Mutating an antibody against a FeoA-like domain

The antibody covered the edge of a β-strand, a neighbouring helix and a small nonpolar loop on its target, a ferrous iron transporter FeoA-like domain-containing protein from Bacillota. All structures and binding outcomes here came from computation, not measurement.

Target sequence: MSLCDLKLGEKAIIKYIDGDDKLAKRLLALGCIEGTEIQFKGVAPLGDPIIVNLRGFDLAIRKKDAKNIFLSV

Starting Fv: VH: QVQLVQSGPEVKKPGASVKVSCKASGYTFTDYGISWVRQAPGQGLEWLGWIRPSDGETNYAQKFQGRVTMTTDTSTSTASMELRSLRSDDTAVYYCARQTQMIELDEDGPILGRMEPWGQGTLVTVSS VL: DIQMTQSPVSLSASVGDRVTITCRASQSIGYLLNWYQQKPGRAPKLLIYYVALLDTGGPSRFSGRGSETEFSLTISSLQPEDFATYYCQQGFGLPVTFGQGTKLEIK

A model of the two together, with the target as the first chain:
Amino acid sequence: MSLCDLKLGEKAIIKYIDGDDKLAKRLLALGCIEGTEIQFKGVAPLGDPIIVNLRGFDLAIRKKDAKNIFLSV
Amino acid sequence: QVQLVQSGPEVKKPGASVKVSCKASGYTFTDYGISWVRQAPGQGLEWLGWIRPSDGETNYAQKFQGRVTMTTDTSTSTASMELRSLRSDDTAVYYCARQTQMIELDEDGPILGRMEPWGQGTLVTVSS
Amino acid sequence: DIQMTQSPVSLSASVGDRVTITCRASQSIGYLLNWYQQKPGRAPKLLIYYVALLDTGGPSRFSGRGSETEFSLTISSLQPEDFATYYCQQGFGLPVTFGQGTKLEIK
Repeated sequence: MSLCDLKLGEKAIIKYIDGDDKLAKRLLALGCIEGTEIQFKGVAPLGDPIIVNLRGFDLAIRKKDAKNIFLSV
Repeated sequence: QVQLVQSGPEVKKPGASVKVSCKASGYTFTDYGISWVRQAPGQGLEWLGWIRPSDGETNYAQKFQGRVTMTTDTSTSTASMELRSLRSDDTAVYYCARQTQMIELDEDGPILGRMEPWGQGTLVTVSS
Repeated sequence: DIQMTQSPVSLSASVGDRVTITCRASQSIGYLLNWYQQKPGRAPKLLIYYVALLDTGGPSRFSGRGSETEFSLTISSLQPEDFATYYCQQGFGLPVTFGQGTKLEIK
């Protein structure tokens, strides 16, 4: 299940990120790695990007990139 | 529960300095920033700057550059703001607020998002 | 600096009214716009962030919309506890700036 599959307010743990090195490096720099808890906060008014919370960061991430972030069930 | 509790009110003379403290509880202090915002009587909100406790990075509004210093003590989960060379128009309620960073993956640079919660405020009165 | 201009500066309304407050940015800020509510003698309280996301536990009668330079906050059916001053805030560019506030008073 990917980050795109979360519903409003749901929390999940990142399992792995399957994307290009640039996406993975940006997320690593934010501490967004395997074992990180992430919470779905909502969507922008036009339905993309999605907004997620990681501790002290809110992250606006396009659905095309979010589909590459895989979660523990 | 997440709380920010500020030091008590201060009365100062022009030319003096004031230091307001803000003790955080209920969350990991180094995960979030702290912003300082003031409100003069009957006026709106004015941001002074923010500090990131994890590395001590600060950014001050240009208006206060040179007069303000923001610090944190991670061992006590306390943020402090010192304002120097006080003038009567510095009379205000000073708030600390927990600052979330807002990150867009396609953009670089510090984007600041929501502030929650806020401390209760500290009245600083500057009069002769 | 990014200037945030709210209108109206003050507004009188009755319980049950639909109220809309606007906020204009001097340059595009995308969706990076937050709303705060402040009651007299109290600290501001986050109400809406990222244009339209209601803070946890906030009343559903509050909604936000807009993008780029034009934003609004709507209260669908005004309640007695909603009489307060409302501020918009941007964090797209430093310094962080607030609108000048909109005071909502009982009619």

Numbering is sequential along each chain. Antibody residues are marked VH or VL, and unmarked residues belong to the target.

Initially, CDR-H3 paired its backbone with Gly56, Asp58 and Ala60, placing VH Ile103 and VH Leu105 between strand and helix. CDR-H1 met Arg55, while VL covered Ala44, Pro45 and Ile51. Each round began from the working design, the best so far, and only improvements were kept.

In round 1, the VH p.Asp108Glu + p.Arg114His variant underperformed the starting design in predicted binding. VH Asp108 had only grazed Arg26, and glutamate made no steady contact. VH Arg114 had formed a salt bridge with Asp58, despite lying near the positive Lys41. Histidine hydrogen-bonded to both, perhaps a poor substitute for the charge pair.

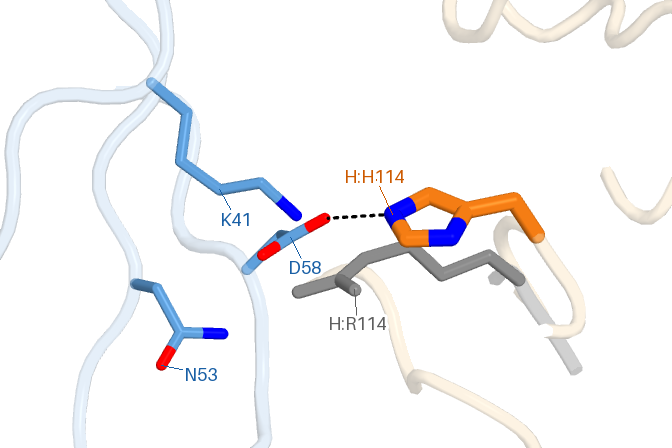
VH p.Arg114His is shown with the old side chain gray, the new one orange, and target Lys41, Asn53 and Asp58 blue. The close-ups each come from a single predicted structure, whose polar contacts are dashed; the text goes by what most predictions agree on, which may be fewer bonds.

Round 2's prediction placed VL p.Tyr31Thr + p.Tyr50Phe below the working design. VL Phe50 still rested against Ala44 and Ile51, but VL Thr31 lost tyrosine's hold on Ala44 and Pro45, probably because it was too short.

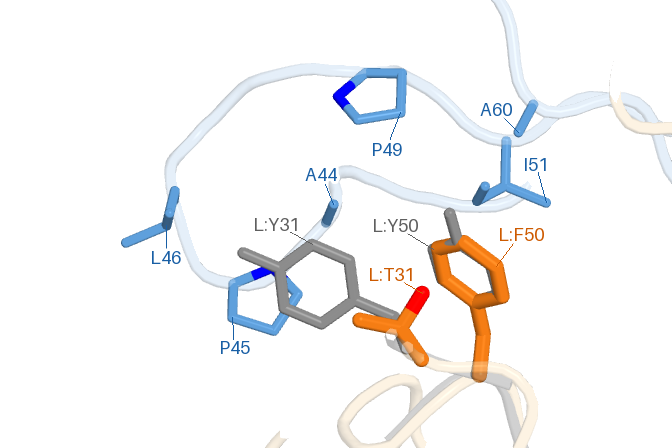
VL p.Tyr31Thr + p.Tyr50Phe appears beside Ala44, Pro45 and Ile51.

Round 3 tried VH p.Arg114Tyr, and the working design remained the better predicted binder. Tyrosine hydrogen-bonded to Lys41 but gave up the Asp58 salt bridge. This lone mutation suggested that the bridge was worth more than relief from the nearby like charge.

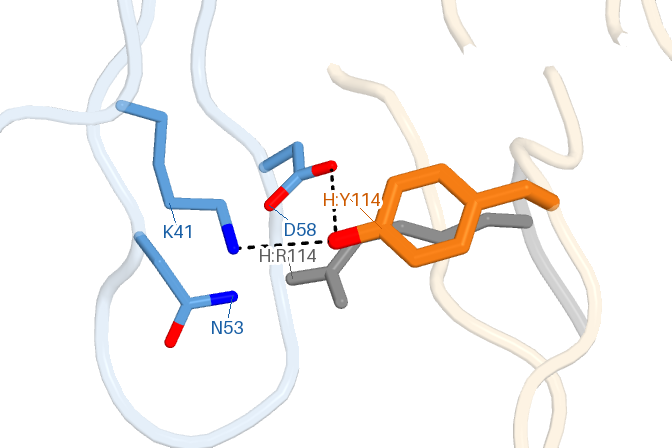
VH p.Arg114Tyr is drawn with Lys41, Asn53 and Asp58.

With VH p.Ile103Phe in round 4, computed affinity was about unchanged. The ring kept isoleucine's contacts with Leu30 and Phe57, though not Leu59, and the backbone bonds to Asp58 and Ala60 survived. Either hydrophobic shape apparently fitted.

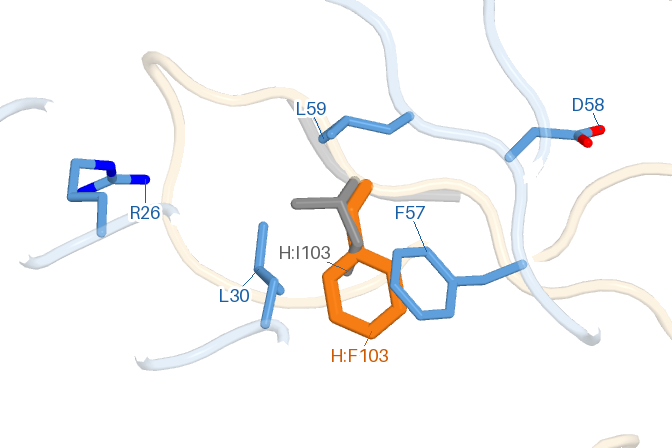
VH p.Ile103Phe is shown among Leu30, Phe57 and Leu59.

In round 5, the VL p.Tyr31Trp variant paralleled the working design in modelled binding. The larger ring reached beyond Ala44 and Pro45 to Pro49, Ile51 and Ala60. However, VH Tyr32 lost Arg55 and VH Gln101 lost its bond to Gly56, possibly cancelling the gain.

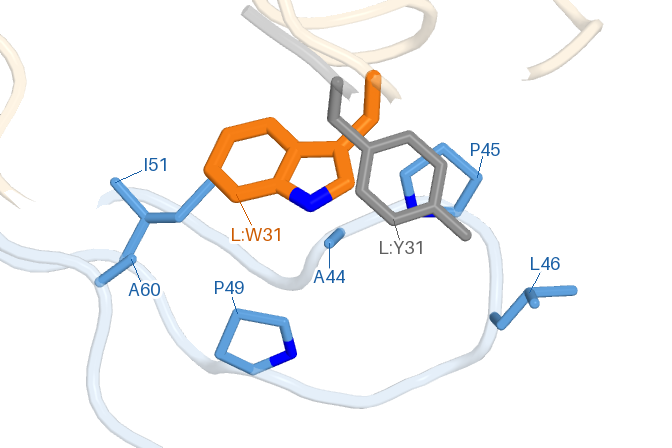
VL p.Tyr31Trp appears with Ala44, Pro45, Pro49, Ile51 and Ala60.

Round 6's calculation put VH p.Leu105Glu + VL p.Leu53His below the working design. VH Glu105 left Leu27 and Leu59 and, although it bonded to the Arg62 backbone, approached Asp65, which probably repelled it. VL His53 exchanged Ile51 packing for a hydrogen bond to the Val43 backbone. Either mutation could have contributed.

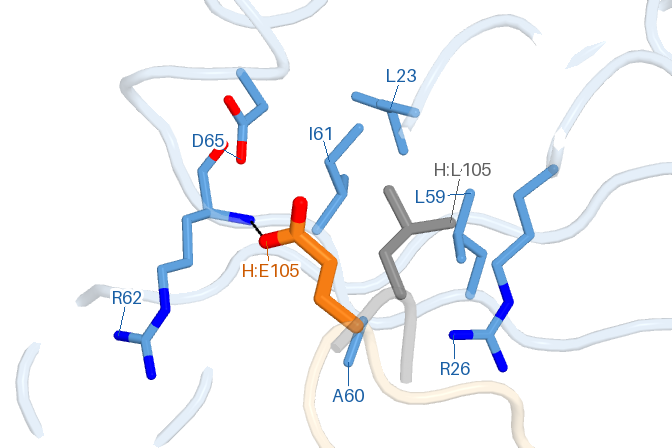
VH p.Leu105Glu is drawn with Leu59, Ile61, Arg62 and Asp65.

Round 7 introduced VH p.Asp106Tyr, which was predicted to surpass the working design. Aspartate had scarcely reached Arg62, whereas tyrosine lay against Lys22 and Arg26 on the helix. Their long side chains offer a surface for an aromatic ring, a likely source of the gain. The mutation was kept.

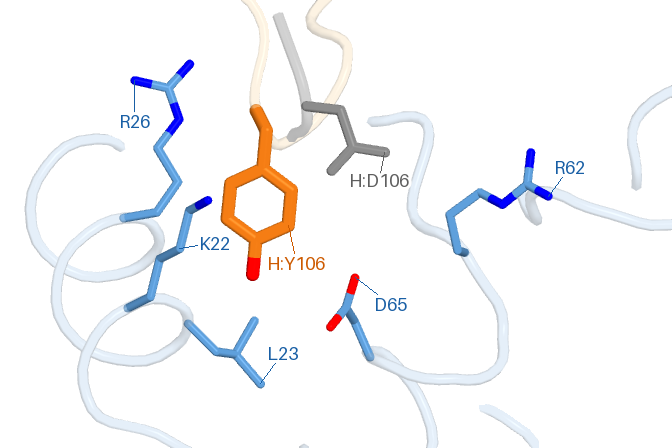
VH p.Asp106Tyr is shown with Lys22, Arg26 and Arg62.

Once VL p.Tyr31Ile + p.Thr56Pro was in place in round 8, expected affinity was lower. VL Ile31 only brushed Ala44, Pro45 and Ile51, and VL Pro56 lost a marginal contact with Lys41. Hydrophobicity alone seemed not to replace the ring's reach.

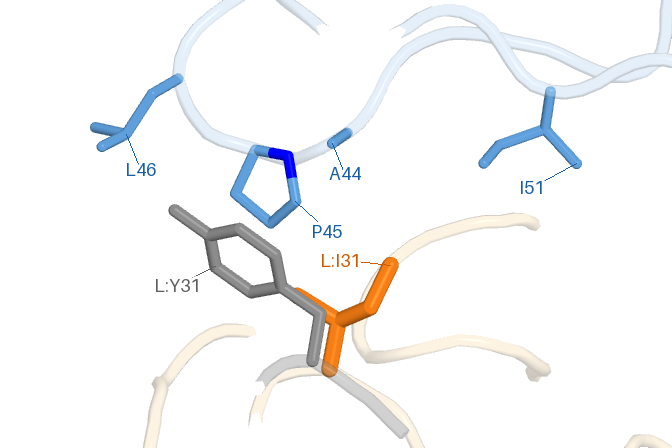
VL p.Tyr31Ile appears beside Ala44, Pro45 and Ile51.

In round 9, VH p.Thr100Asp + p.Tyr106Phe fell far short of the working design in predicted binding. VH Thr100 had touched Phe57 and Asp58, so aspartate there might have faced repulsion, while VH Phe106 lacked tyrosine's hydroxyl. No reliable bound structure emerged to show what happened.

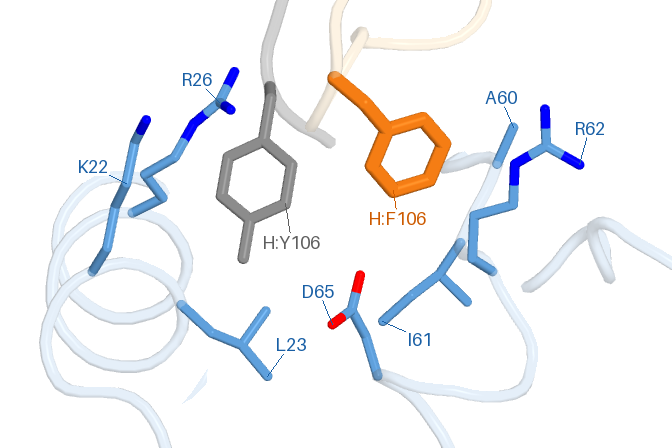
VH p.Tyr106Phe is drawn with Lys22, Leu23 and Arg26.

Round 10's prediction placed VH p.Ile103Phe + p.Glu104Ile above the working design, and both mutations were kept. VH Phe103 again met Leu30 and Phe57, while VH Ile104, like the glutamate, only skimmed Arg26 and Ala60. Elsewhere, VH Leu105 regained Leu27 and VL Tyr50 bonded to Asp58. Phenylalanine alone had been neutral earlier, pointing to isoleucine or the combination, but the mutated residues' contacts did not explain the gain.

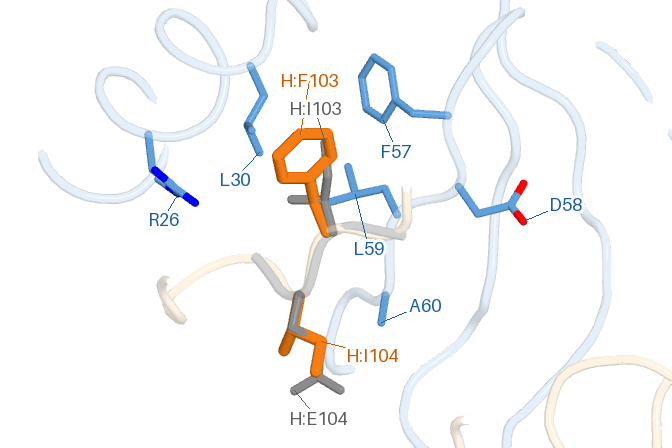
VH p.Ile103Phe + p.Glu104Ile is shown with Arg26, Leu30, Phe57 and Ala60.

Round 11 tried VH p.Leu105Ile + p.Arg114Tyr, leaving the working design the better modelled binder. VH Ile105 found nonpolar partners in Leu27, Leu59 and Ile61 but lost the backbone hydrogen bond to Arg26. VH Tyr114 again forfeited the Asp58 salt bridge, a plausible cause given round 3.

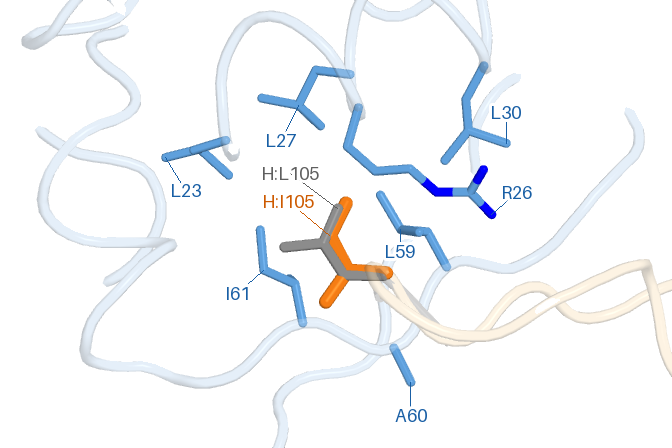
VH p.Leu105Ile appears among Arg26, Leu27, Leu59 and Ile61.

With VH p.Ile104Gln + p.Tyr106Arg in round 12, computed affinity dropped. VH Gln104 stayed peripheral. VH Arg106 traded tyrosine's packing against Lys22, Leu23 and Arg26 for salt bridges with Asp20 and Asp65. Surface charge pairs compete with water and may not have repaid that loss.

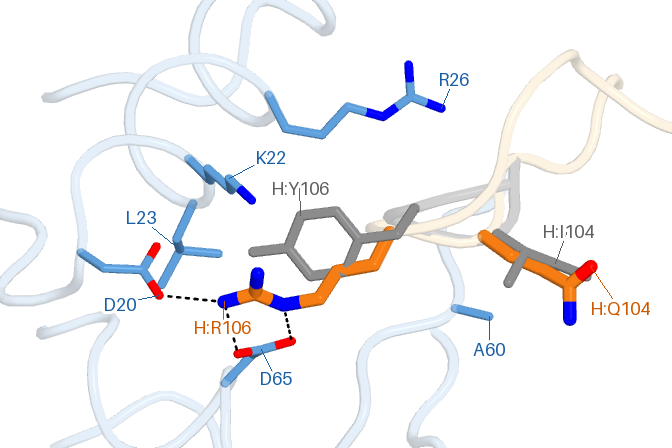
VH p.Ile104Gln + p.Tyr106Arg is drawn with Asp20, Lys22, Arg26 and Asp65.

In round 13, the VH p.Tyr32Leu + p.Leu105Phe variant trailed the working design in predicted binding. VH Leu32 kept Gly56 but lost Arg55. VH Phe105 spread onto Leu23, Leu59 and Ile61, yet its backbone no longer bonded to Arg26. The added packing apparently did not compensate.

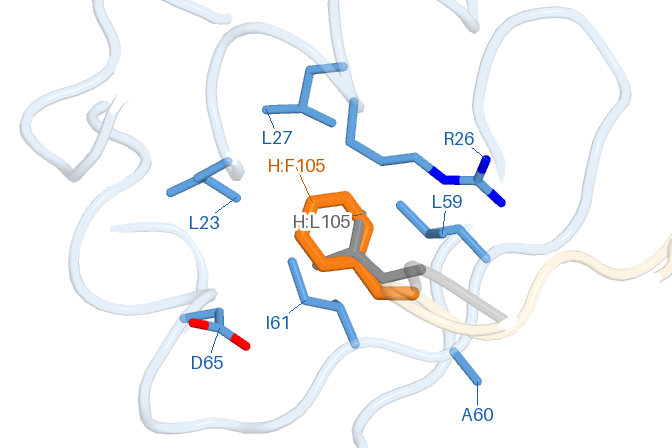
VH p.Leu105Phe is shown with Leu23, Arg26, Leu59 and Ile61.

Round 14's calculation put VH p.Leu105Tyr + p.Arg114Ala far below the working design. Alanine could not form the Asp58 salt bridge, and tyrosine might have crowded leucine's site beside Arg26 and Leu27. The modelled complex was too uncertain to confirm either explanation.

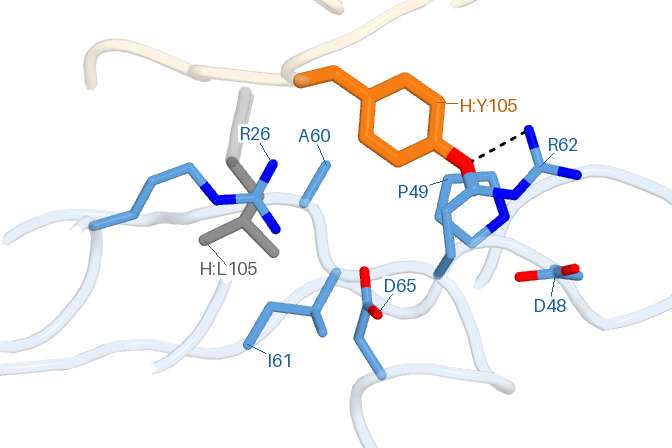
VH p.Leu105Tyr appears with Arg26, Ala60, Ile61 and Asp65.

Round 15 introduced VH p.Gln101Asn + VL p.Tyr31Lys, and the working design was still expected to bind better. VH Asn101 kept the backbone bond to Asp58 but not to Gly56. VL Lys31 lost Ala44, Pro45 and Pro49, a nonpolar patch probably ill suited to a flexible, charged side chain.

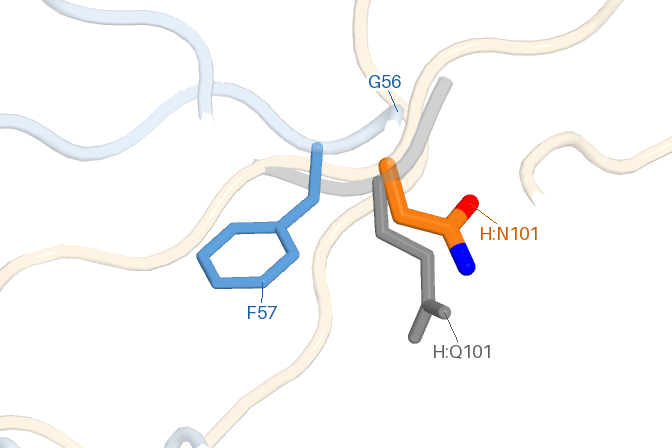
VH p.Gln101Asn is drawn beside Gly56 and Phe57.

Once VL p.Ala52Gln was in place in round 16, predicted affinity was essentially unchanged. Alanine had made no steady contact, whereas glutamine touched Pro45 and hydrogen-bonded to the backbone of Val43 and Ala44. Those bonds may merely have replaced bonds to water.

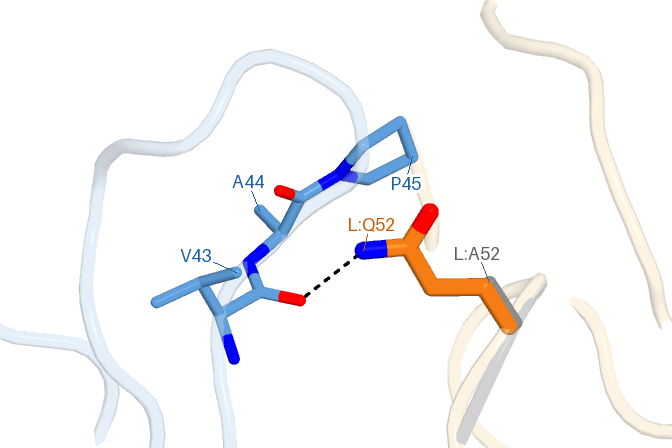
VL p.Ala52Gln is shown with Val43, Ala44 and Pro45.

Round 17 tried VH p.Thr100Ile + p.Met102Ile, which overtook the working design in modelled binding and was kept. VH Ile100 retained Phe57 but lost Asp58, while VH Ile102 retained Asp58 but lost Ile51 and Ala60. Contacts therefore did not explain the gain. Isoleucine favors extended backbones and may have steadied the strand pairing, though neither mutation was tested alone.

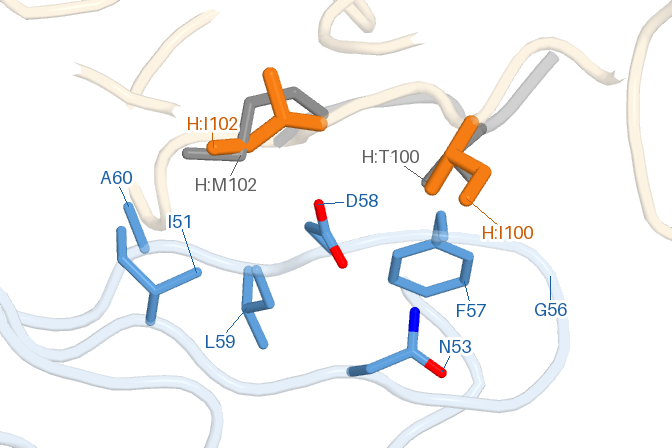
VH p.Thr100Ile + p.Met102Ile appears with Ile51, Phe57, Asp58 and Ala60.

Round 18's prediction placed VH p.Tyr106Glu + VL p.Tyr50Lys far below the working design. VH Tyr106 had covered Lys22 and Arg26, and VL Tyr50 had touched Ile51 and bonded to Asp58. Seemingly complementary charges apparently could not replace both rings, although no dependable structure showed where they went.

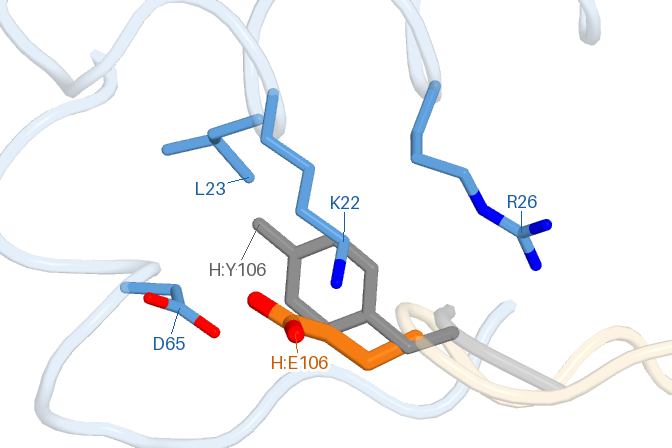
VH p.Tyr106Glu is drawn with Lys22, Leu23, Arg26 and Asp65.

The best design carried VH p.Thr100Ile + p.Met102Ile + p.Ile103Phe + p.Glu104Ile + p.Asp106Tyr, all in CDR-H3, and was predicted to bind far better than the start.

Final Fv: VH: QVQLVQSGPEVKKPGASVKVSCKASGYTFTDYGISWVRQAPGQGLEWLGWIRPSDGETNYAQKFQGRVTMTTDTSTSTASMELRSLRSDDTAVYYCARQIQIFILYEDGPILGRMEPWGQGTLVTVSS VL: DIQMTQSPVSLSASVGDRVTITCRASQSIGYLLNWYQQKPGRAPKLLIYYVALLDTGGPSRFSGRGSETEFSLTISSLQPEDFATYYCQQGFGLPVTFGQGTKLEIK

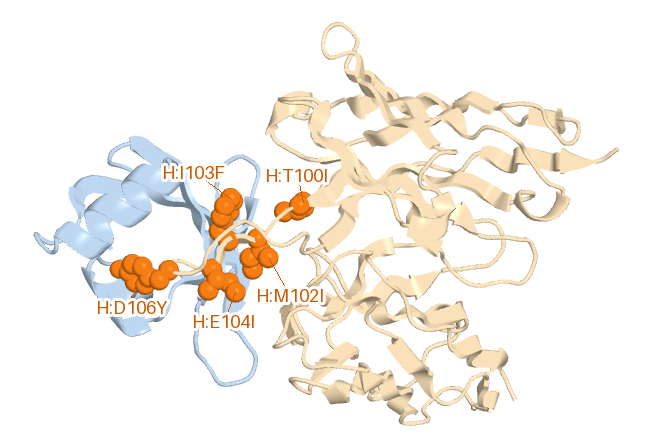
The final complex is shown with the target pale blue, the antibody pale orange and the mutated side chains as orange spheres.

Overall, the predictions favored a CDR-H3 whose backbone paired with Asp58 and Ala60 and hydrogen-bonded to Arg26. Its preferred side chains were largely hydrophobic: isoleucines at VH 100, 102 and 104, each adopted in a paired mutation, phenylalanine or isoleucine at VH 103 against Leu30 and Phe57, and leucine at VH 105 beside Leu27. Single mutations most clearly supported tyrosine at VH 106 against Lys22 and Arg26, and arginine at VH 114 opposite Asp58. The best design also retained an aromatic ring at VL 31 over Ala44 and Pro45, and tyrosine at VL 50 beside Ile51 and Asp58.

The predictions disfavored losing the Asp58 salt bridge and, on evidence from paired mutations, removing interface rings, enlarging VH 105 or putting charges at packing positions. Extra contacts alone did not reliably raise predicted affinity.